Engineer: A leucine in the target's first helix stands out at this site, near an arginine-rich strand. The target is an N-acetyltransferase domain-containing protein from the Terrabacteria group, and the binder is a 79-residue minibinder.

Target sequence: MTALIDLAFATPRLRRVVARMDSRNESSARLAQRIGMRREGHFRQNAWIKNEWTDTVVFATLRGEWPSVA

Starting design: MSEEELLARLVRLAEYLKRRLRRKGKSPDAVVTVTRYKDGTADVTAVANGISVVLEPDGGSNEEIGRYLALVYVLFLMV

A model of the two together, with the target as the first chain:
């Protein structure tokens, strides 16, 4: 996982990687945290999916935050 | 690493992850979208199963953005 993000940021034009998921998706949230992404937000009932309002959690990492670029 | 080597590694990883998803009874299918904006910037997005992954380049040629298609899909499969 980290090798792929290392490669992505080796490209000079990529500045930000974002993952958005349902707040109940614990396995994906755990993975995002494990690889070093920062949780940037939790938006209550901001997504209409499959006939219900759901919460969205947002993880991201910036070019300047990734160790292989420092 | 050459672009050819990177692509080959992405393809192999994608096939492994697709098999893993199928074993869990989940579809590996995703909608991959490129959105271009008037200012020349673009987003590359993979979405399915209530998850989205977005790559935000500063811009780029169609060729450069095309290279992100495989990357965004593999990243999506991992999350």
């Amino acid at each position: 996982m980290t090798a792929l993000i290392d490669l992505a940021f080796a490209t000079p034009r990529l500045r930000r990687v974002v993952a958005r998921m349902d707040s109940r998706n614990e396995s994906s949230a755990r993975l995002a945290q494990r690889i070093g992404m920062r949780r940037e937000g939790h938006f209550r009932q901001n997504a209409w999916i499959k006939n219900e309002w759901t919460d969205t959690v947002v993880f991201a990492t910036l070019r300047g935050e990734w160790p292989s670029v420092a | 690493m050459s672009e050819e080597e990177l692509l080959a590694r992405l393809v192999r990883l994608a096939e492994y992850l697709k098999r893993r998803l199928r074993r869990k009874g989940k579809s590996p299918d995703a909608v991959v979208t490129v959105t271009r904006y008037k200012d020349g910037t673009a987003d590359v997005t993979a979405v399915a199963n209530g998850i989205s992954v977005v790559l935000e380049p500063d811009g780029g040629s169609n060729e450069e953005i095309g290279r992100y298609l495989a990357l965004v899909y593999v990243l999506f499969l991992m999350v």

Analyst: None of these binders has been made or assayed, so structures and outcomes alike are predictions. In the starting model, the binder's third strand pairs with the target's strand, while both binder helices rest against that leucine, target Leu4.

Engineer: Would you expect arginine in place of binder Leu10 to destabilise the complex?

Analyst: Yes, it is predicted to. Leu10, in the binder's first helix, lies against target Leu4, and the mutant cannot be placed reliably. A charge probably suits that hydrophobic surface poorly. The start remains the working design.

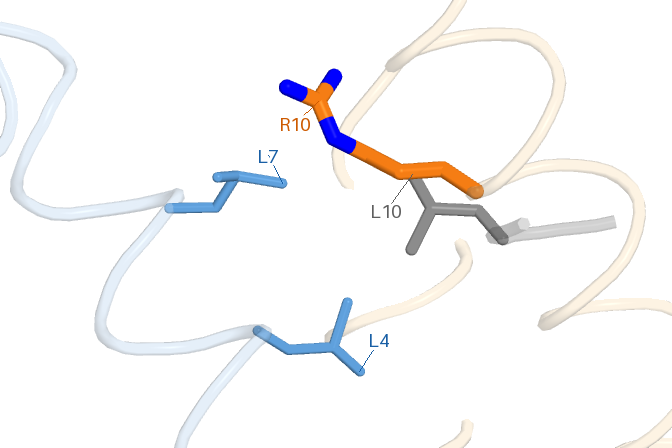
Arginine (orange) in place of binder Leu10 (gray), laid onto the earlier pose, with target Leu4 and Leu7 in blue. Throughout, dashed lines are the polar contacts of just the one model drawn; some don't hold up in repeat predictions, and the text doesn't count them.

Engineer: Can you tell me whether phenylalanine in place of binder Leu13, with asparagine in place of Ser52, damages the interface?

Analyst: Yes, predicted binding suffers, so neither is kept. Leu13 meets target Leu4 from the first helix, and Ser52 pairs its backbone with target Arg20. The new contacts are uncertain, and either mutation could be responsible.

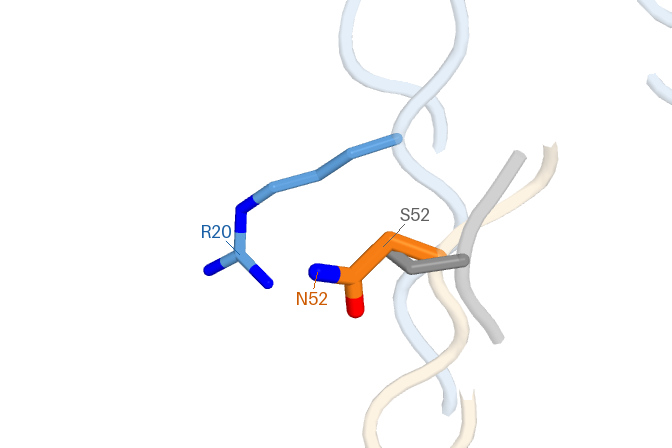
Asparagine in place of binder Ser52, with target Arg20.

Engineer: Is glutamate in place of binder Leu55 favourable or unfavourable for binding?

Analyst: Unfavourable in the prediction, and it is dropped. Leu55 reaches from the pairing strand to target Leu14 and Val17. No dependable pose emerges with glutamate, plausibly because burying a carboxylate there is costly.

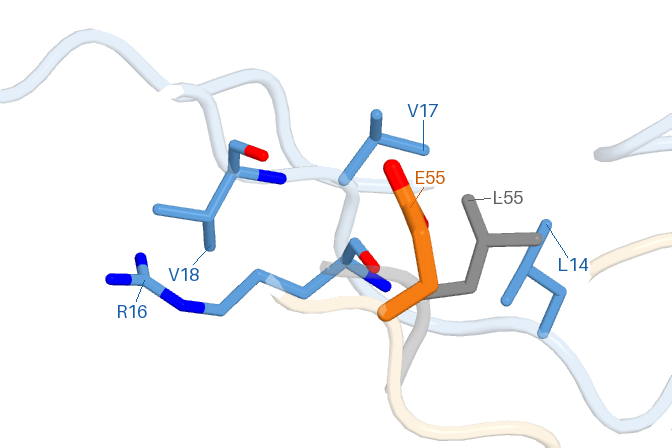
Glutamate in place of binder Leu55, laid onto the earlier pose, with target Leu14, Arg16, Val17 and Val18.

Engineer: Would asparagine in place of binder Ile51, with aspartate in place of Ser52, destabilise the complex?

Analyst: No, predicted stability stays about the same. Ile51 only grazes the target, whereas asparagine rests on target Met21 and hydrogen-bonds to the Asp22 backbone. Aspartate keeps the pairing with target Arg20 and adds a salt bridge. Binder Asp58 also gains one with target Arg13, but binder Leu71 leaves target Leu4. Polar contacts compete with water, which may limit their value. Neither mutation is kept.

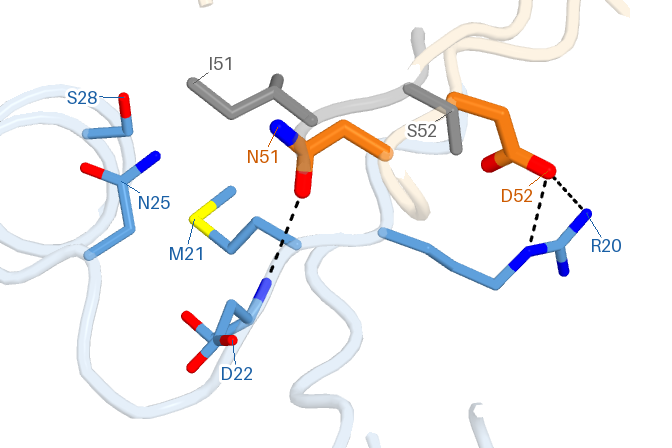
Asparagine and aspartate in place of binder Ile51 and Ser52, with target Arg20, Met21 and Asp22.

Engineer: Does lysine in place of binder Glu56 damage the interface?

Analyst: No, binding is expected to hold. This strand position loses its salt bridges to target Arg15 and Arg16 but keeps its backbone bonds to both. Lysine lies along target Arg16 and Val18, perhaps compensating, while the binder's second helix loses some packing. The working design retains glutamate.

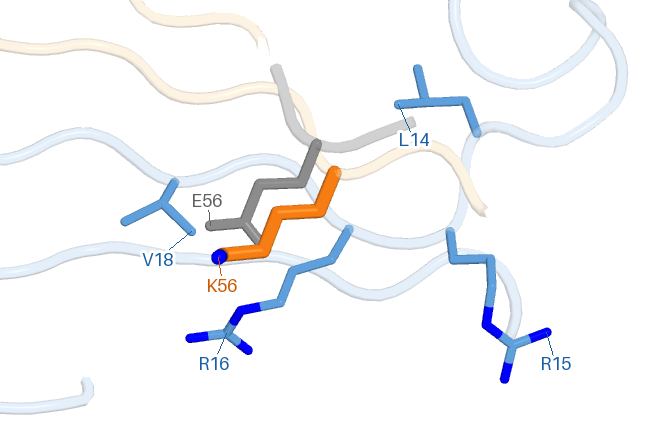
Lysine in place of binder Glu56, with target Arg15, Arg16 and Val18.

Engineer: State whether tryptophan in place of binder Val53, with leucine in place of Val54, is favourable or unfavourable.

Analyst: Unfavourable for predicted binding, so both are dropped. Val53 skims target Val18 and Ala19, and Val54 pairs with the Val18 backbone. The mutant's placement is unclear. Extra bulk or the loss of strand-favouring valines might disturb the pairing.

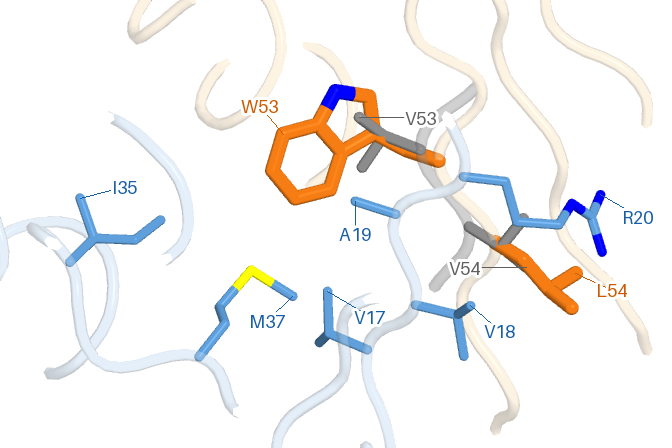
Tryptophan and leucine in place of binder Val53 and Val54, with target Val17 through Arg20, Ile35 and Met37.

Engineer: Would you expect threonine in place of binder Leu6 to destabilise the complex?

Analyst: Yes, the modelled complex is less stable, and leucine stays. Leu6 covers target Leu7 from the first helix. Threonine gives no trustworthy pose; being shorter, more polar and less suited to helices, it may cover that leucine poorly.

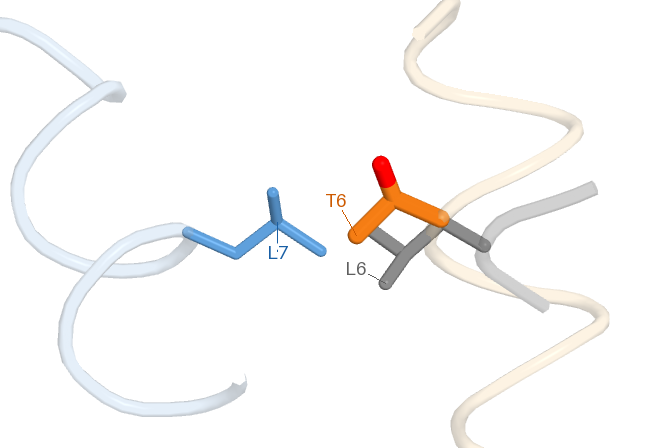
Threonine in place of binder Leu6, laid onto the earlier pose, with target Leu7.

Engineer: Can you tell me whether isoleucine in place of binder Met78 damages the interface?

Analyst: No, predicted binding holds. At the end of the second helix, methionine touches target Met1 and Leu4, while isoleucine touches target Met1 and Leu31. That looks like an even hydrophobic trade, and it is not carried forward.

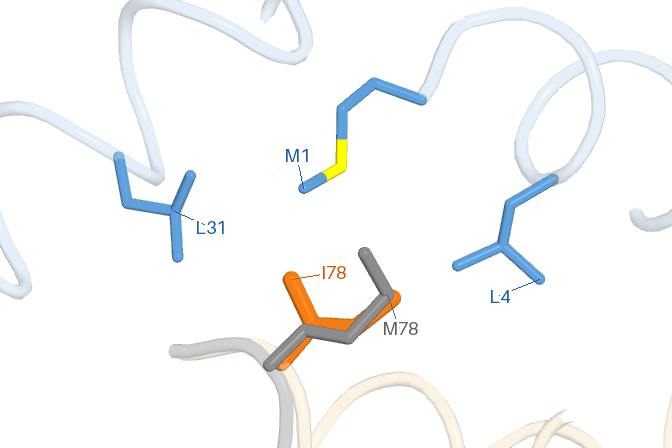
Isoleucine in place of binder Met78, with target Met1, Leu4 and Leu31.

Engineer: Is asparagine in place of binder Ser2 favourable or unfavourable?

Analyst: Neither; the prediction looks neutral. This loop position makes no lasting target contact with either side chain, and serine stays.

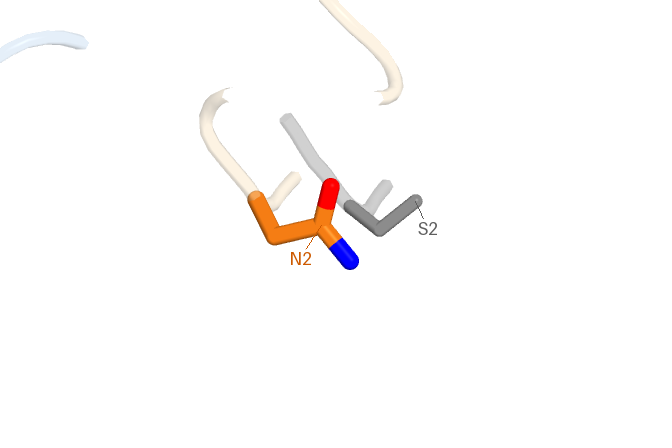
Asparagine in place of binder Ser2, with the old binder laid onto the new pose and no target residue close enough to draw.

Engineer: Would arginine in place of binder Glu56 destabilise the complex?

Analyst: Yes, that is the prediction, so glutamate stays. Glutamate forms salt bridges with target Arg15 and Arg16, while arginine leaves the pose unresolved. Repulsion may contribute, but lysine is tolerated here, so charge alone cannot explain it.

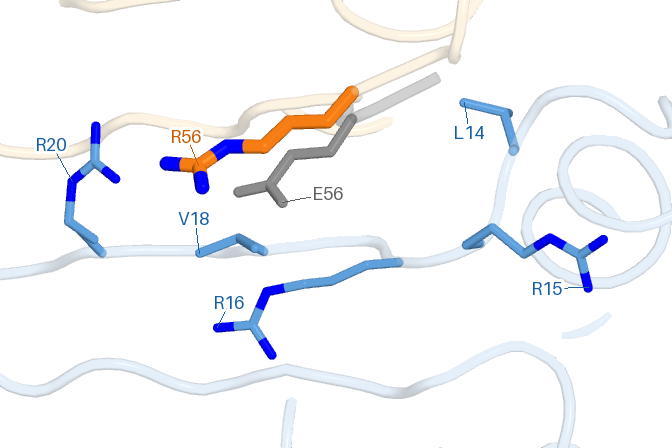
Arginine in place of binder Glu56, with target Arg15, Arg16 and Arg20.

Engineer: Does threonine in place of binder Val54 damage the interface?

Analyst: No, it is predicted to benefit binding, and it enters the working design. Both residues pair with the backbone of target Val18, and binder Leu71 loses target Leu4, so the contacts do not explain the gain. Threonine does retain valine's strand-favouring branched shape while adding a hydroxyl.

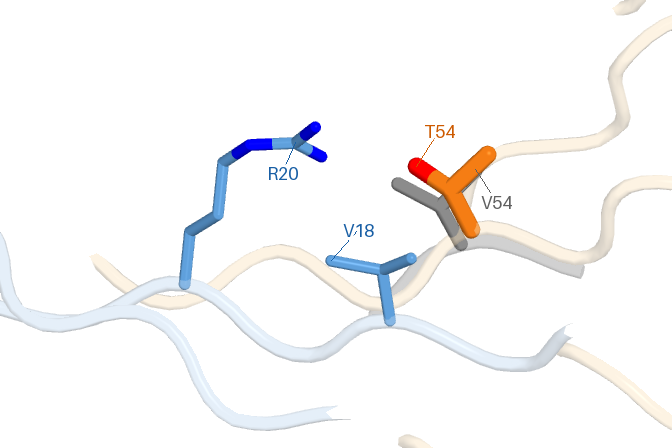
Threonine in place of binder Val54, with target Val18 and Arg20.

Engineer: State whether glutamate in place of binder Ile51 is favourable or unfavourable.

Analyst: Neither; computed binding is about level, and isoleucine stays. Glutamate replaces a glancing contact with packing against target Met21 and hydrogen bonds to target Asn25 and the Asp22 backbone. Again, extra polar contacts at this end of the strand bring no clear gain.

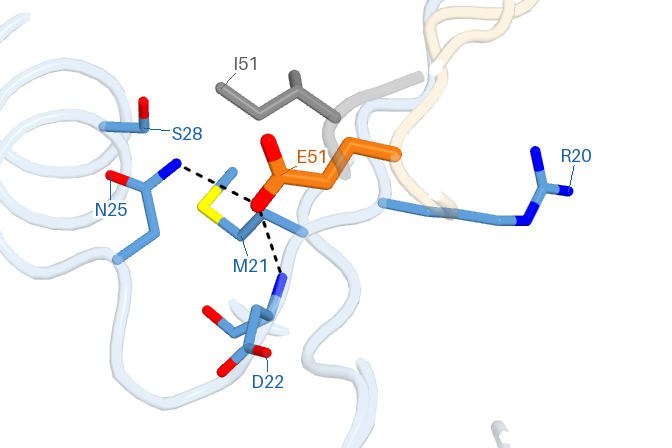
Glutamate in place of binder Ile51, with target Met21, Asp22 and Asn25.

Engineer: Would you expect phenylalanine in place of binder Pro57, with tyrosine in place of Phe76, to destabilise the complex?

Analyst: No, the complex is predicted to be stabilised, and both are carried forward. Proline hardly reaches the target, whereas phenylalanine lies against target Arg13 and Leu14. Position 76, in the second helix, has no consistent contact before or after. The new ring packing is a plausible cause, but neither mutation is assessed alone.

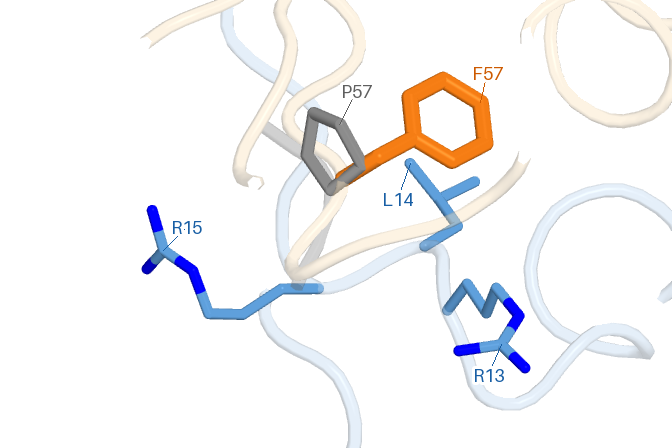
Phenylalanine in place of binder Pro57, with target Arg13, Leu14 and Arg15.

Engineer: Can you tell me whether proline in place of binder Gly59 damages the interface?

Analyst: No, predicted binding improves greatly, and proline joins the working design. Glycine only brushes target Arg13, while proline's backbone hydrogen-bonds to it. The pose shifts, bringing binder Leu6 onto target Ala10 and Thr11, and binder Arg9 onto target Leu7. The second helix gives up some contacts, including a salt bridge to target Arg13. Proline may help by stiffening this end of the strand.

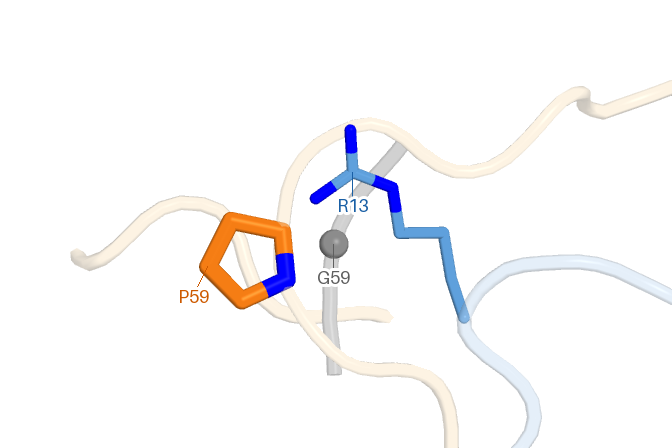
Proline in place of binder Gly59, with target Arg13.

Engineer: Is isoleucine in place of binder Val53 favourable or unfavourable?

Analyst: Unfavourable, as modelled, so valine stays. Both sit against target Ala19, but the binder moves. Its Asp58 and Ser61 gain polar contacts with target arginines, while its first helix loses the new packing by Leu6 and Arg9. Even slight extra bulk may be enough to tilt the binder.

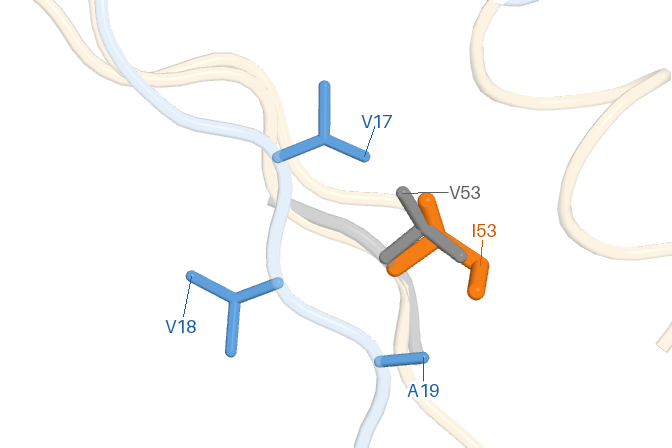
Isoleucine in place of binder Val53, with target Val17, Val18 and Ala19.

Engineer: Would alanine in place of binder Leu13, with aspartate in place of Glu56, destabilise the complex?

Analyst: Yes, predicted stability falls sharply, and neither is kept. Alanine loses leucine's contact with target Leu4. Aspartate retains the backbone pairing and the salt bridge to target Arg16, but loses the bridge to Arg15. The pose shifts too, drawing binder Leu6 and Phe57 off target Thr11. Shorter reach at either position could be responsible.

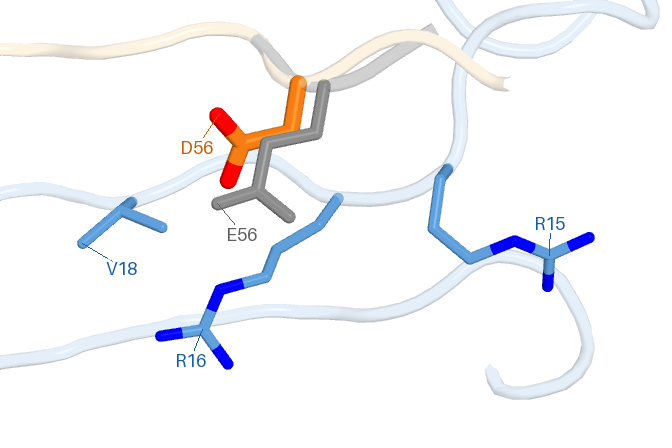
Aspartate in place of binder Glu56, with target Arg15, Arg16 and Val18.

Engineer: Does alanine in place of binder Val53, with tyrosine in place of Phe57, damage the interface?

Analyst: Yes, binding is expected to suffer, and the working design stands. Alanine scarcely reaches target Ala19, where valine packs. Tyrosine keeps target Arg13 and Leu14 but loses Thr11, and binder Asp58 loses its salt bridge to target Arg63. The two mutations' effects cannot be separated.

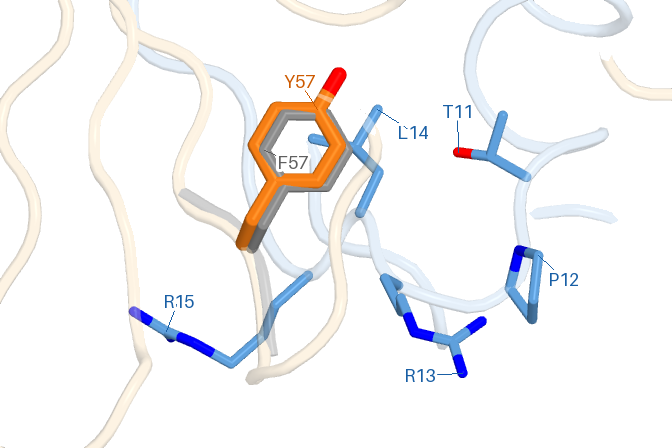
Tyrosine in place of binder Phe57, with target Thr11, Arg13 and Leu14.

Engineer: State whether tyrosine in place of binder Phe57, with leucine in place of Ile65, is favourable or unfavourable.

Analyst: Strongly unfavourable in the prediction, so both are dropped. Tyrosine again misses target Thr11, and the bridge to target Arg63 again disappears. In the second helix, leucine loses isoleucine's faint touch on target Thr11. The repeated losses suggest tyrosine's hydroxyl fits poorly, though it never appears alone.

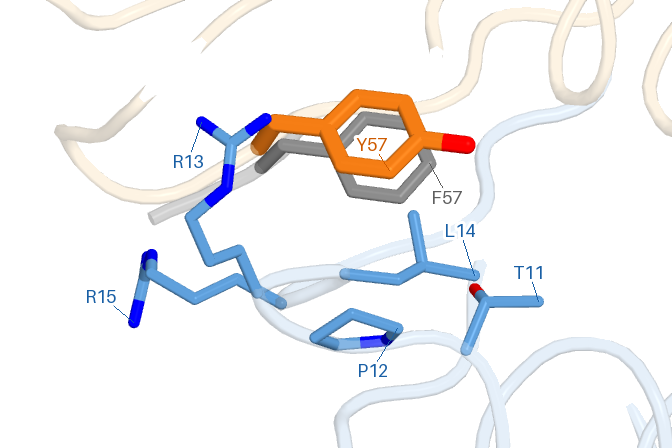
Tyrosine in place of binder Phe57, with target Thr11 through Arg15.

Engineer: Which design is best overall?

Analyst: The one with threonine in place of binder Val54, phenylalanine in place of Pro57, proline in place of Gly59 and tyrosine in place of Phe76. It is predicted to bind far better than the start, with a confidently modelled interface.

Final design: MSEEELLARLVRLAEYLKRRLRRKGKSPDAVVTVTRYKDGTADVTAVANGISVTLEFDPGSNEEIGRYLALVYVLYLMV

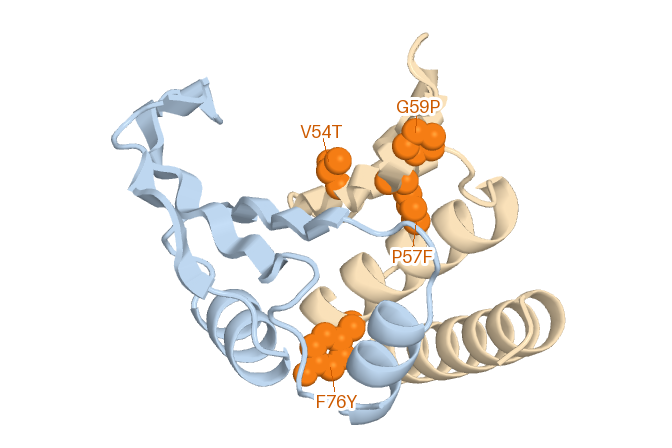
The final complex, with the target pale blue, the binder pale orange and side chains that differ from the start as orange spheres.

Engineer: What does this target want from a binder?

Analyst: The predictions favour a strand whose positions 52, 54, 56 and 58 pair with the target backbone between Arg13 and Arg20. Along that binder strand, they favour valine at 53, threonine at 54, leucine at 55 and proline at 59, with phenylalanine at 57 against target Thr11, Arg13 and Leu14. Binder Glu56 complements the target's arginines, though lysine is tolerated.

They also favour hydrophobic cover for the target's helices. Binder Leu6, Leu10 and Leu13 cover the patch around target Leu4 and Leu7. In the final model, binder Leu69, Val72, Tyr73, Tyr76 and Leu77 extend that cover as far as target Leu31 and Ile35.

The predictions argue against charge at binder positions 10 and 55, threonine at 6, arginine at 56 and extra bulk at 53. Paired mutations also cast doubt on replacing binder Leu13 or putting tyrosine at 57, while added polar contacts at 51 and 52 bring little predicted benefit.